The target is a peptidase dimerization domain-containing protein from Gammaproteobacteria.

Target sequence: LAIGVVTAINGASRGIIELTGKAGHAGTTPMDLRRDALAAAAEIILAVERRARAEPELVATVGHIETPGGAGNTVPGKVQMTLDLRSP

Starting nanobody (VHH) binder: QVQLVESGGGLVQAGDSLTLSCAASGRTSGIIITGWFRQHPGKEREFVASIFHSGGSTYYADSVKGRFTISRDDVKNMVYLQMNSLKPEDTAVYYCAALSIELSGGIWELYLYWGQGTQVTVSS

The two are predicted to dock like this:
């Protein structure tokens, strides 16, 4: 991941995953210098999906995602998303 | 639970290579991502590299791309960081971390595990 620190609440079956990157202007931040928290979140979401699909007793849902302080022309520096883990 | 133990750190000269190992033990089947982080003196931990356990996708910090390689041996539960062309600015404590989804006491839970770290010192 090109971003800083992944923060998660240990031992939670419902919780918030917070990712920290570096905010920047979408038009002026070169792709090779980006620390895009939302791109990192997308990778984690897919890893969660694959883990749950490999485990018959697990359903996992990212039900909410937001970029606090975000804008359409801004490389996201922070993402918060929810994770719900349960058995069917 | 998972325990992570790093090894392979040491004192080397600029331009040398070094391989770090992260041994995972315990209930390792729930791990979805393993990564390496490093902490320079007086600074916060920074991301170095990660590998996704399904699909094997890898990511690298810009400062190490092209010089460092992360890899995984699923049978041995080992994740490696091959560090080539080391520079004095690579001097840091290197930490292994793993994000895991595990069944604990009948409840599915998310865990983030850290090793205790291994020192890498690169002299000029």
């Amino acid at each position: 991941l090109a971003i800083g620190v992944v923060t998660a609440i240990n031992g939670a079956s419902r919780g918030i995953i917070e990712l920290t990157g570096k905010a920047g202007h979408a038009g002026t931040t070169p792709m090779d210098l980006r620390r895009d928290a939302l791109a990192a979140a997308a990778e984690i979401i897919l890893a969660v999906e694959r883990r749950a699909r490999a485990e018959p007793e697990l359903v996992a849902t990212v039900g909410h995602i937001e970029t606090p302080g975000g804008a359409g022309n801004t490389v996201p520096g922070k993402v918060q998303m929810t994770l719900d883990l349960r058995s069917p | 639970q998972v325990q992570l133990v790093e090894s392979g750190g040491g004192l080397v000269q600029a331009g040398d290579s070094l391989t770090l190992s992260c041994a995972a033990s315990g209930r390792t089947s729930g791990i979805i991502i393993t990564g390496w982080f490093r902490q320079h003196p007086g600074k916060e931990r920074e991301f170095v590299a990660s590998i996704f356990h399904s699909g094997g996708s890898t990511y690298y910090a810009d400062s190490v791309k092209g010089r460092f390689t992360i890899s995984r041996d699923d049978v041995k539960n080992m994740v490696y960081l091959q560090m080539n062309s080391l520079k004095p600015e690579d001097t840091a404590v290197y930490y292994c971390a793993a994000l895991s989804i595990e069944l604990s006491g009948g409840i599915w839970e998310l865990y983030l595990y850290w090793g205790q770290g291994t020192q890498v010192t690169v002299s000029s």

Computation, not experiment, supplies every structure and binding outcome described here.

## Trial 1: L110F

The predicted interaction between the target and the L110F variant is essentially unaffected. Binder L110, in CDR3, rests against target I17 and L83. Phenylalanine keeps both and also reaches target A8, G15 and L85, while binder I101 loses target L58. The site appears to accept a larger hydrophobic group without rewarding it. The starting design remains the template, the best design so far and the basis for new mutations.

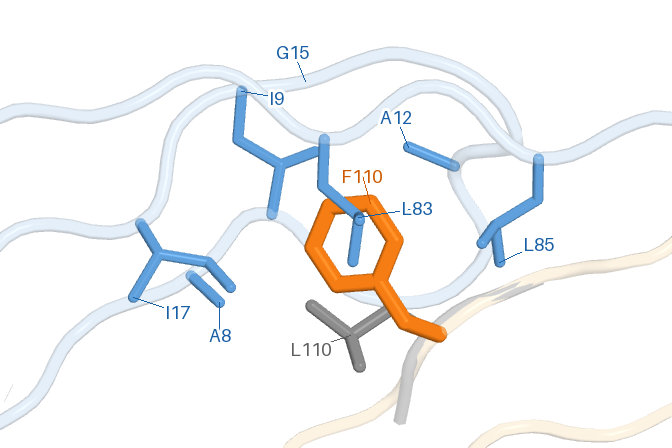
L110F, with the old side chain gray, the new one orange, and target residues including I17, L83 and L85 blue. Only one of the repeated predictions is pictured each time, with dashes for its possible hydrogen bonds; some don't hold up in repeat predictions, and the text doesn't count them.

## Trial 2: G30A

Swap in G30A and the nanobody is predicted to bind much like the template. Glycine and alanine at this CDR1 position both only graze target R51, so the added methyl finds little to do. Elsewhere, binder D62 gains a salt bridge to target R35 and binder I32 loses target A47. The mutation is not kept.

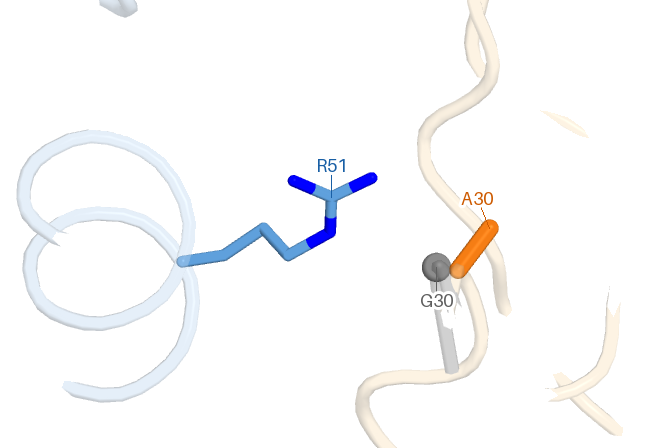
G30A beside target R51.

## Trial 3: E109D

The modelled interaction made by the E109D variant gains strength over the template. Binder E109 lies against target G11 and A12, whereas aspartate, one methylene shorter, merely brushes target S13 and L85. Binder L110 gives up its backbone hydrogen bonds to target G11 and A12, but new hydrogen bonds join binder S54 and S57 to target R50 and E43 respectively, and binder L99 meets target I9. The benefit probably comes from this wider resettling. E109D enters the template.

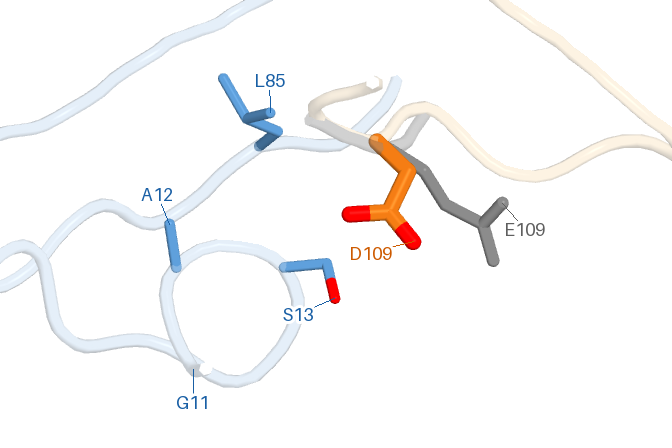
E109D with target G11, A12, S13 and L85.

## Trial 4: G30D

With G30D on the binder, predicted affinity decreases relative to the template. Aspartate turns a glancing contact with target R51 into a salt bridge, but the binder shifts. Its S57 loses the hydrogen bond to target E43, and its F52 and L110 part from target I44 and A12. The charge pair apparently fails to repay those losses, and the template stands.

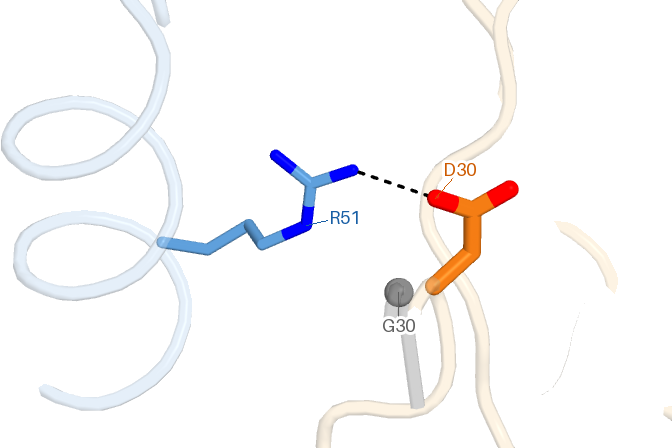
G30D beside target R51.

## Trial 5: I32T+Y59H

I32T+Y59H is a probable impairment to modelled binding. Threonine keeps the contacts of binder I32 with target A47 and R51, though it is more polar. Binder Y59 lies against target L1 and E43, while the smaller histidine hardly reaches E43. The binder moves, and its S57 hydrogen bond to target E43 breaks. Either mutation could be responsible, and neither is kept.

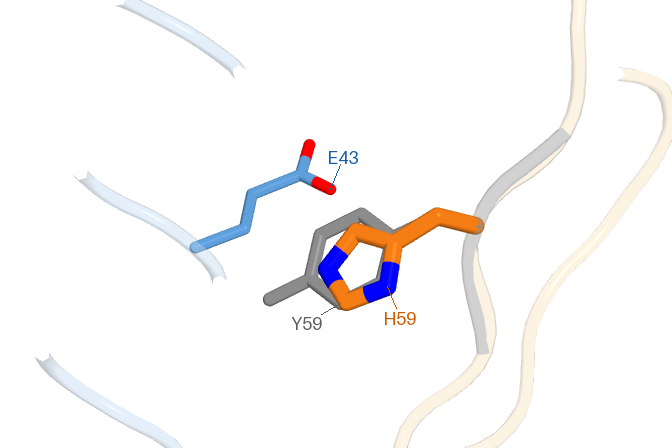
Y59H near target E43, with the old binder laid onto the new pose.

## Trial 6: S54F+I101Y

The predicted interaction between the target and the S54F+I101Y variant suffers badly. In the template, binder S54 contacts target R50, and binder I101 nestles among target V48, R51, L58 and L85. The variant cannot be placed reliably, so its contacts are unknown. Tyrosine may be too bulky or polar for that largely aliphatic site, but its effect cannot be separated from that of S54F. Both are discarded.

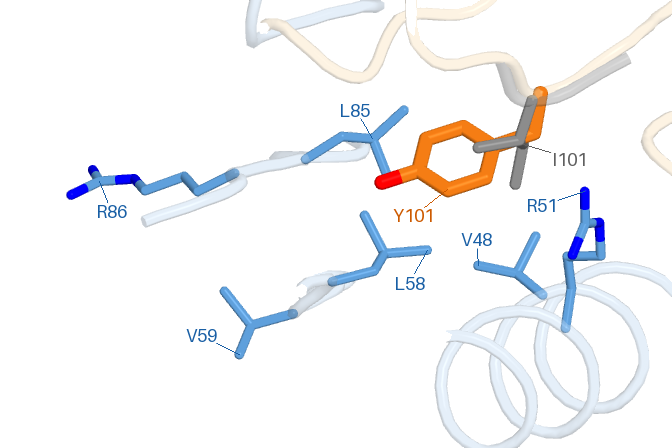
I101Y with target residues including V48, R51, L58 and L85.

## Trial 7: S29D+D109T

Swap in S29D+D109T and the nanobody ends up a weaker binder in the prediction. Binder position 29 only skims target R51, before and after. Threonine at 109 settles against target G11, but the pose changes, and binder F47, L99 and L110 lose target G4, I9 and A12 respectively. These scattered losses may outweigh the local gain. The template is unchanged.

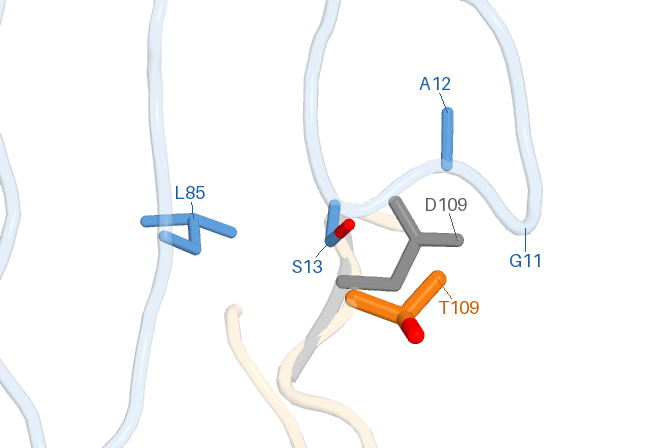
D109T with target G11, A12, S13 and L85.

## Trial 8: S54L+G55L

The computed interaction made by the S54L+G55L variant gains strength over the template. In CDR2, binder S54 engages only target R50, while leucine spreads across E43, L46, A47 and R50 on the target helix. Binder G55 scarcely meets the target, but L55 leans on target E43 and forms a backbone hydrogen bond with it. Binder F52 trades target A47 for A40, and binder I32 and Y59 lose some contact.

Leucine plausibly suits this helix because even its charged residues offer nonpolar stems to cover. Both mutations enter the template.

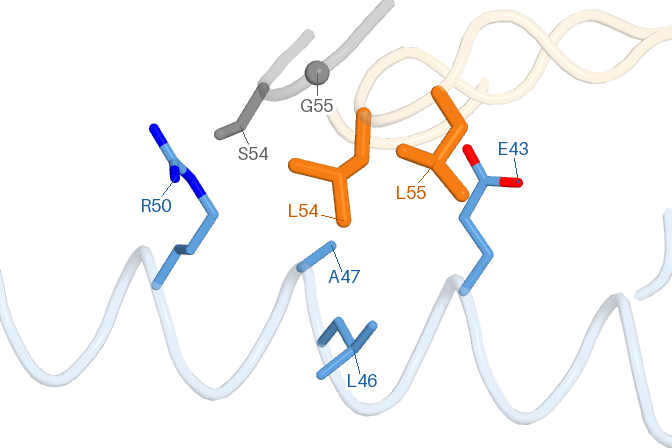
S54L+G55L with target E43, L46, A47 and R50.

## Trial 9: L55D+D109E

With L55D+D109E on the binder, expected affinity falls far below that of the template. Binder D55 exchanges leucine's hold on target E43 for a salt bridge to target R50. The pose shifts, and binder L54 loses target E43 and L46, perhaps because the new carboxylate repels E43. Binder E109 returns to target G11 and A12, undoing an earlier improvement, so both mutations may contribute. Neither is kept.

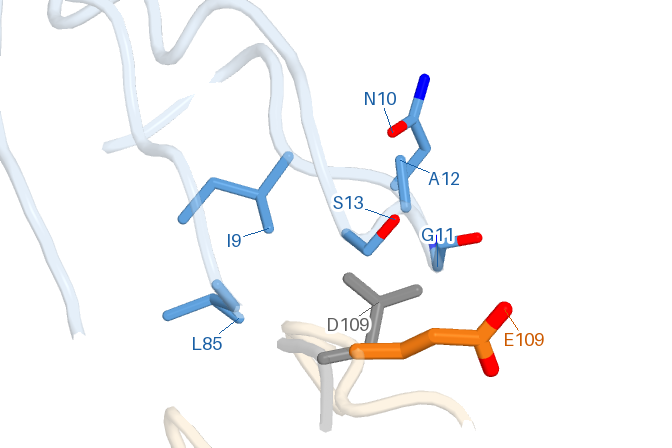
D109E with target I9 through S13 and L85.

## Trial 10: I32L

I32L is a probable wash for predicted binding. Both isomers rest on target A47, and binder I101 picks up target L85. This contact seems indifferent to where the side chain branches. The template keeps isoleucine.

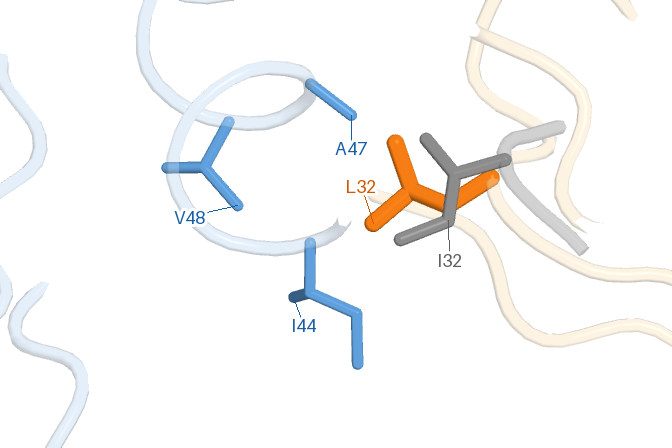
I32L with target I44, A47 and V48.

## Trial 11: I33A+L54S

The modelled interaction between the target and the I33A+L54S variant suffers severely. Binder I33 covers target I3 and I44, whereas alanine makes no lasting contact. Serine at 54 surrenders leucine's span of the helix for a faint touch on target R50, and binder L55 loses its backbone hydrogen bond to target E43. Stripping nonpolar surface from both loops is the likely cost. The template stays.

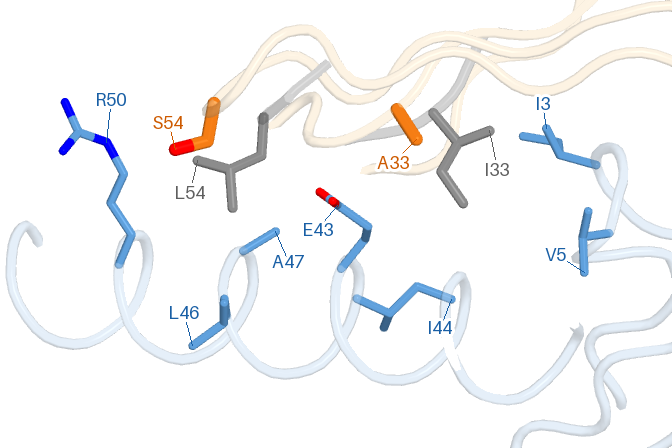
I33A+L54S with target residues including I3, E43, I44 and R50.

## Trial 12: Y59M

Swap in Y59M and the result is a weaker predicted binder. Binder Y59 sits against target A40, while methionine turns to target G4 and V5. Nearby, binder F52 loses target I44, and target E43 loses both its contact with binder L54 and its hydrogen bond with binder L55. The rigid ring may help hold CDR2 against the helix, and the template retains it.

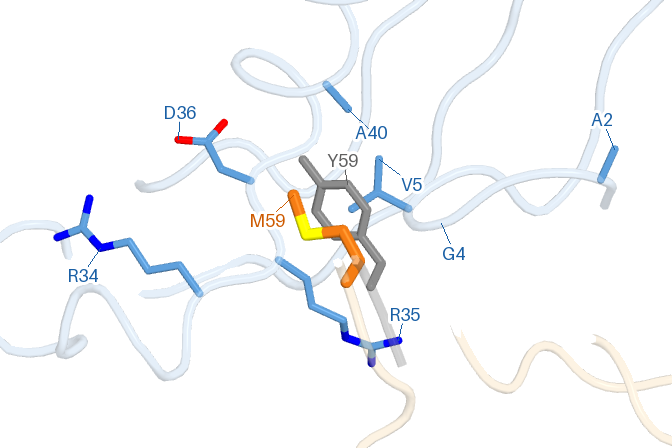
Y59M with target residues including G4, V5, R35 and A40.

## Trial 13: F52R+I107W

The interaction computed for the F52R+I107W variant loses a great deal of strength against the template. Binder F52 normally lies among target I3, A40, E43 and I44, while binder I107 only skirts target G11 and S13. No dependable arrangement emerges for the variant. Burying a charge in the mostly nonpolar F52 site is a plausible cause, although the bulky tryptophan could also interfere. Both are dropped.

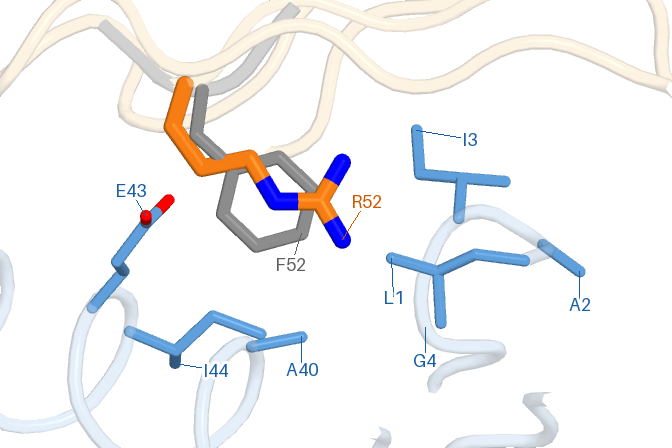
F52R with target residues including I3, A40, E43 and I44.

## Trial 14: I32L+I33V

With I32L+I33V on the binder, predicted affinity increases relative to the template. The direct partners stay the same: target A47 for position 32, and target I3 and I44 for 33. However, binder F52 reaches target L19, and binder G56 and Y60 gain backbone hydrogen bonds to target E43 and R35 respectively, while binder I101 loses its packing against target R51.

Since I32L alone is neutral, the smaller valine, by itself or with L32, probably lets neighbouring residues seat more closely. Both mutations enter the template.

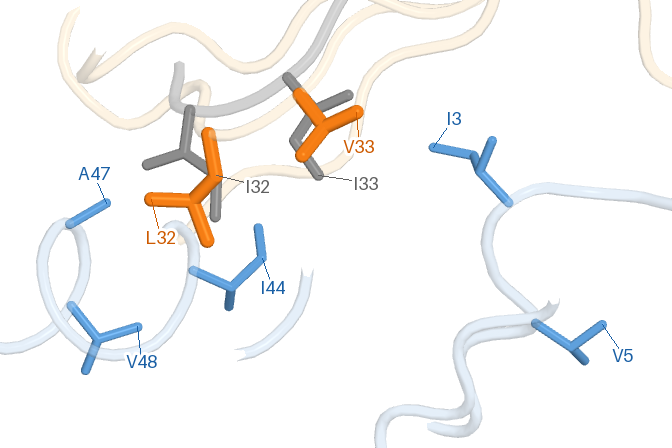
I32L+I33V with target I3, V5, I44, A47 and V48.

## Trial 15: L112Q

For L112Q, the prediction is a probable wash. Binder L112 has no persistent partner in the template, and glutamine finds target V5. Binder S29 adds a backbone hydrogen bond to target R51, and binder L32 reaches target I44. The contacts do not explain why these additions bring no benefit. The template is unchanged.

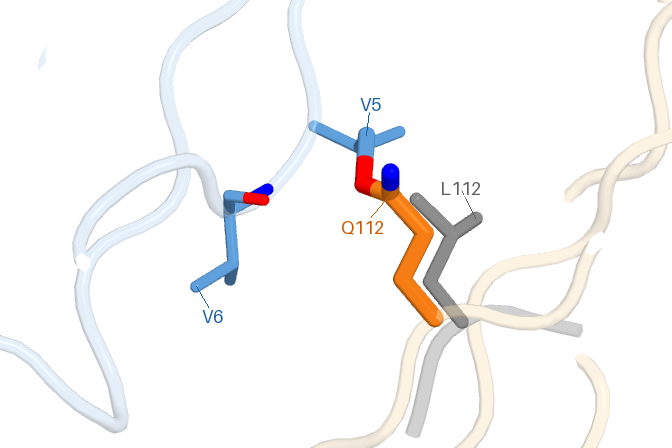
L112Q near target V5 and V6.

## Trial 16: L103R+L112Q

The expected interaction between the target and the L103R+L112Q variant is largely unaffected. Neither original leucine holds the target steadily. Binder R103 forms a salt bridge with target E57, and binder Q112 just brushes target A8. A charge pair on a target loop may do little more than repay the cost of displacing water. Neither mutation is carried forward.

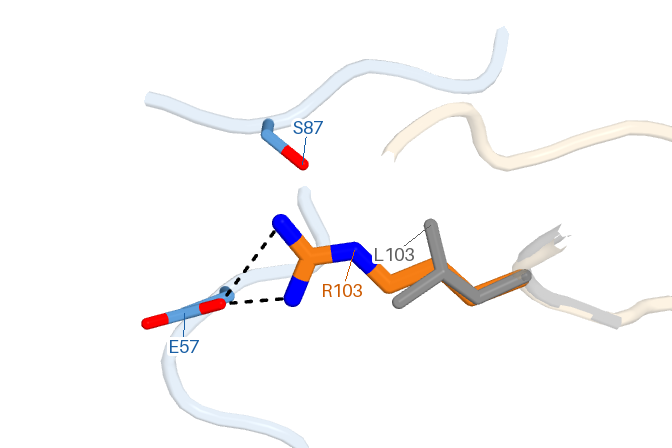
L103R with target E57 and S87.

## Trial 17: V33K+L54I

Swap in V33K+L54I and the nanobody is predicted to end up a far weaker binder. In the template, binder V33 covers target I3 and I44, and binder L54 lies along the helix. The variant has no trustworthy placement to compare. Lysine would bring a charge into a hydrophobic patch, and isoleucine's earlier branch might fit the helix poorly, but neither is tested alone. The template stands.

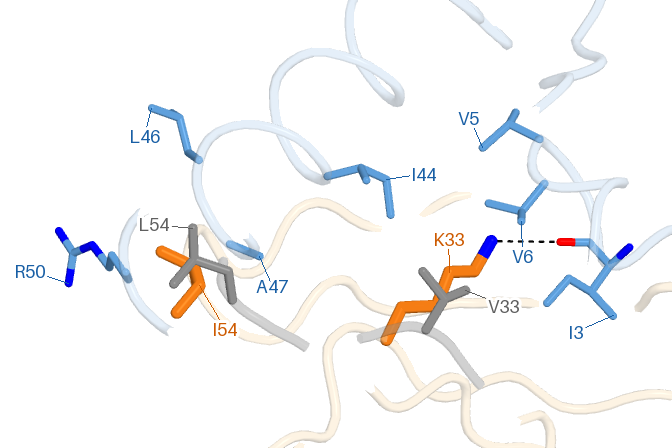
V33K+L54I with target residues including I3, I44, L46 and R50.

## What the target favors

The best design overall is that of trial 14, carrying I32L+I33V+S54L+G55L+E109D. It is predicted to bind far better than the starting nanobody, with a confidently modelled interface.

Final sequence: QVQLVESGGGLVQAGDSLTLSCAASGRTSGILVTGWFRQHPGKEREFVASIFHLLGSTYYADSVKGRFTISRDDVKNMVYLQMNSLKPEDTAVYYCAALSIELSGGIWDLYLYWGQGTQVTVSS

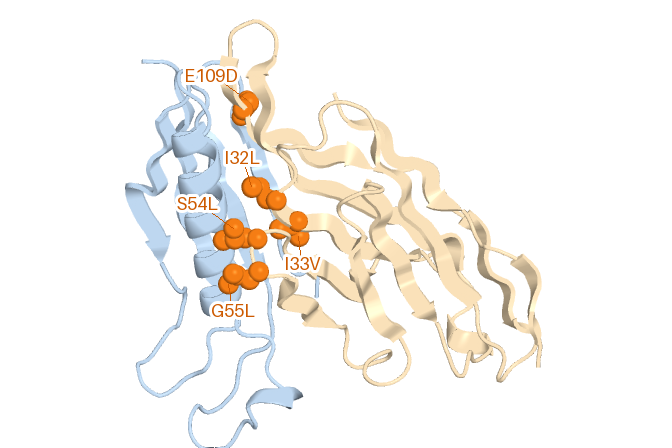
The final complex, with the target pale blue, the binder pale orange and the side chains that differ from the start as orange spheres.

The predictions favor hydrophobic cover of the target helix from A40 to R51 and of nearby I3. On the binder, this means leucine or isoleucine at 32, a compact valine at 33, phenylalanine at 52, leucines at 54 and 55, and tyrosine at 59. Polar contacts complete the patch: binder residues 55 to 57 hydrogen-bond to target E43, the backbone of binder Y60 engages target R35, and binder D62 pairs with target K22 and R35.

In CDR3, binder I101 and L110 supply nonpolar contact with target V48, L85, I17 and L83, with phenylalanine tolerated at 110. Binder W108, never mutated, lies against target E55, L58 and L85 and forms hydrogen bonds with target S13, E57 and S87. At binder position 109, aspartate is favored over glutamate despite making little contact itself.

The predictions disfavor variants that put positive charge at binder 33 or 52, shrink 33 and 54 together, or place aromatic rings at both 54 and 101, although all of that evidence comes from paired mutations. New salt bridges to target R50, R51 or E57 bring no predicted gain in the variants tried. A new contact appears worth having only when the rest of the binder, especially CDR2, stays seated on the target.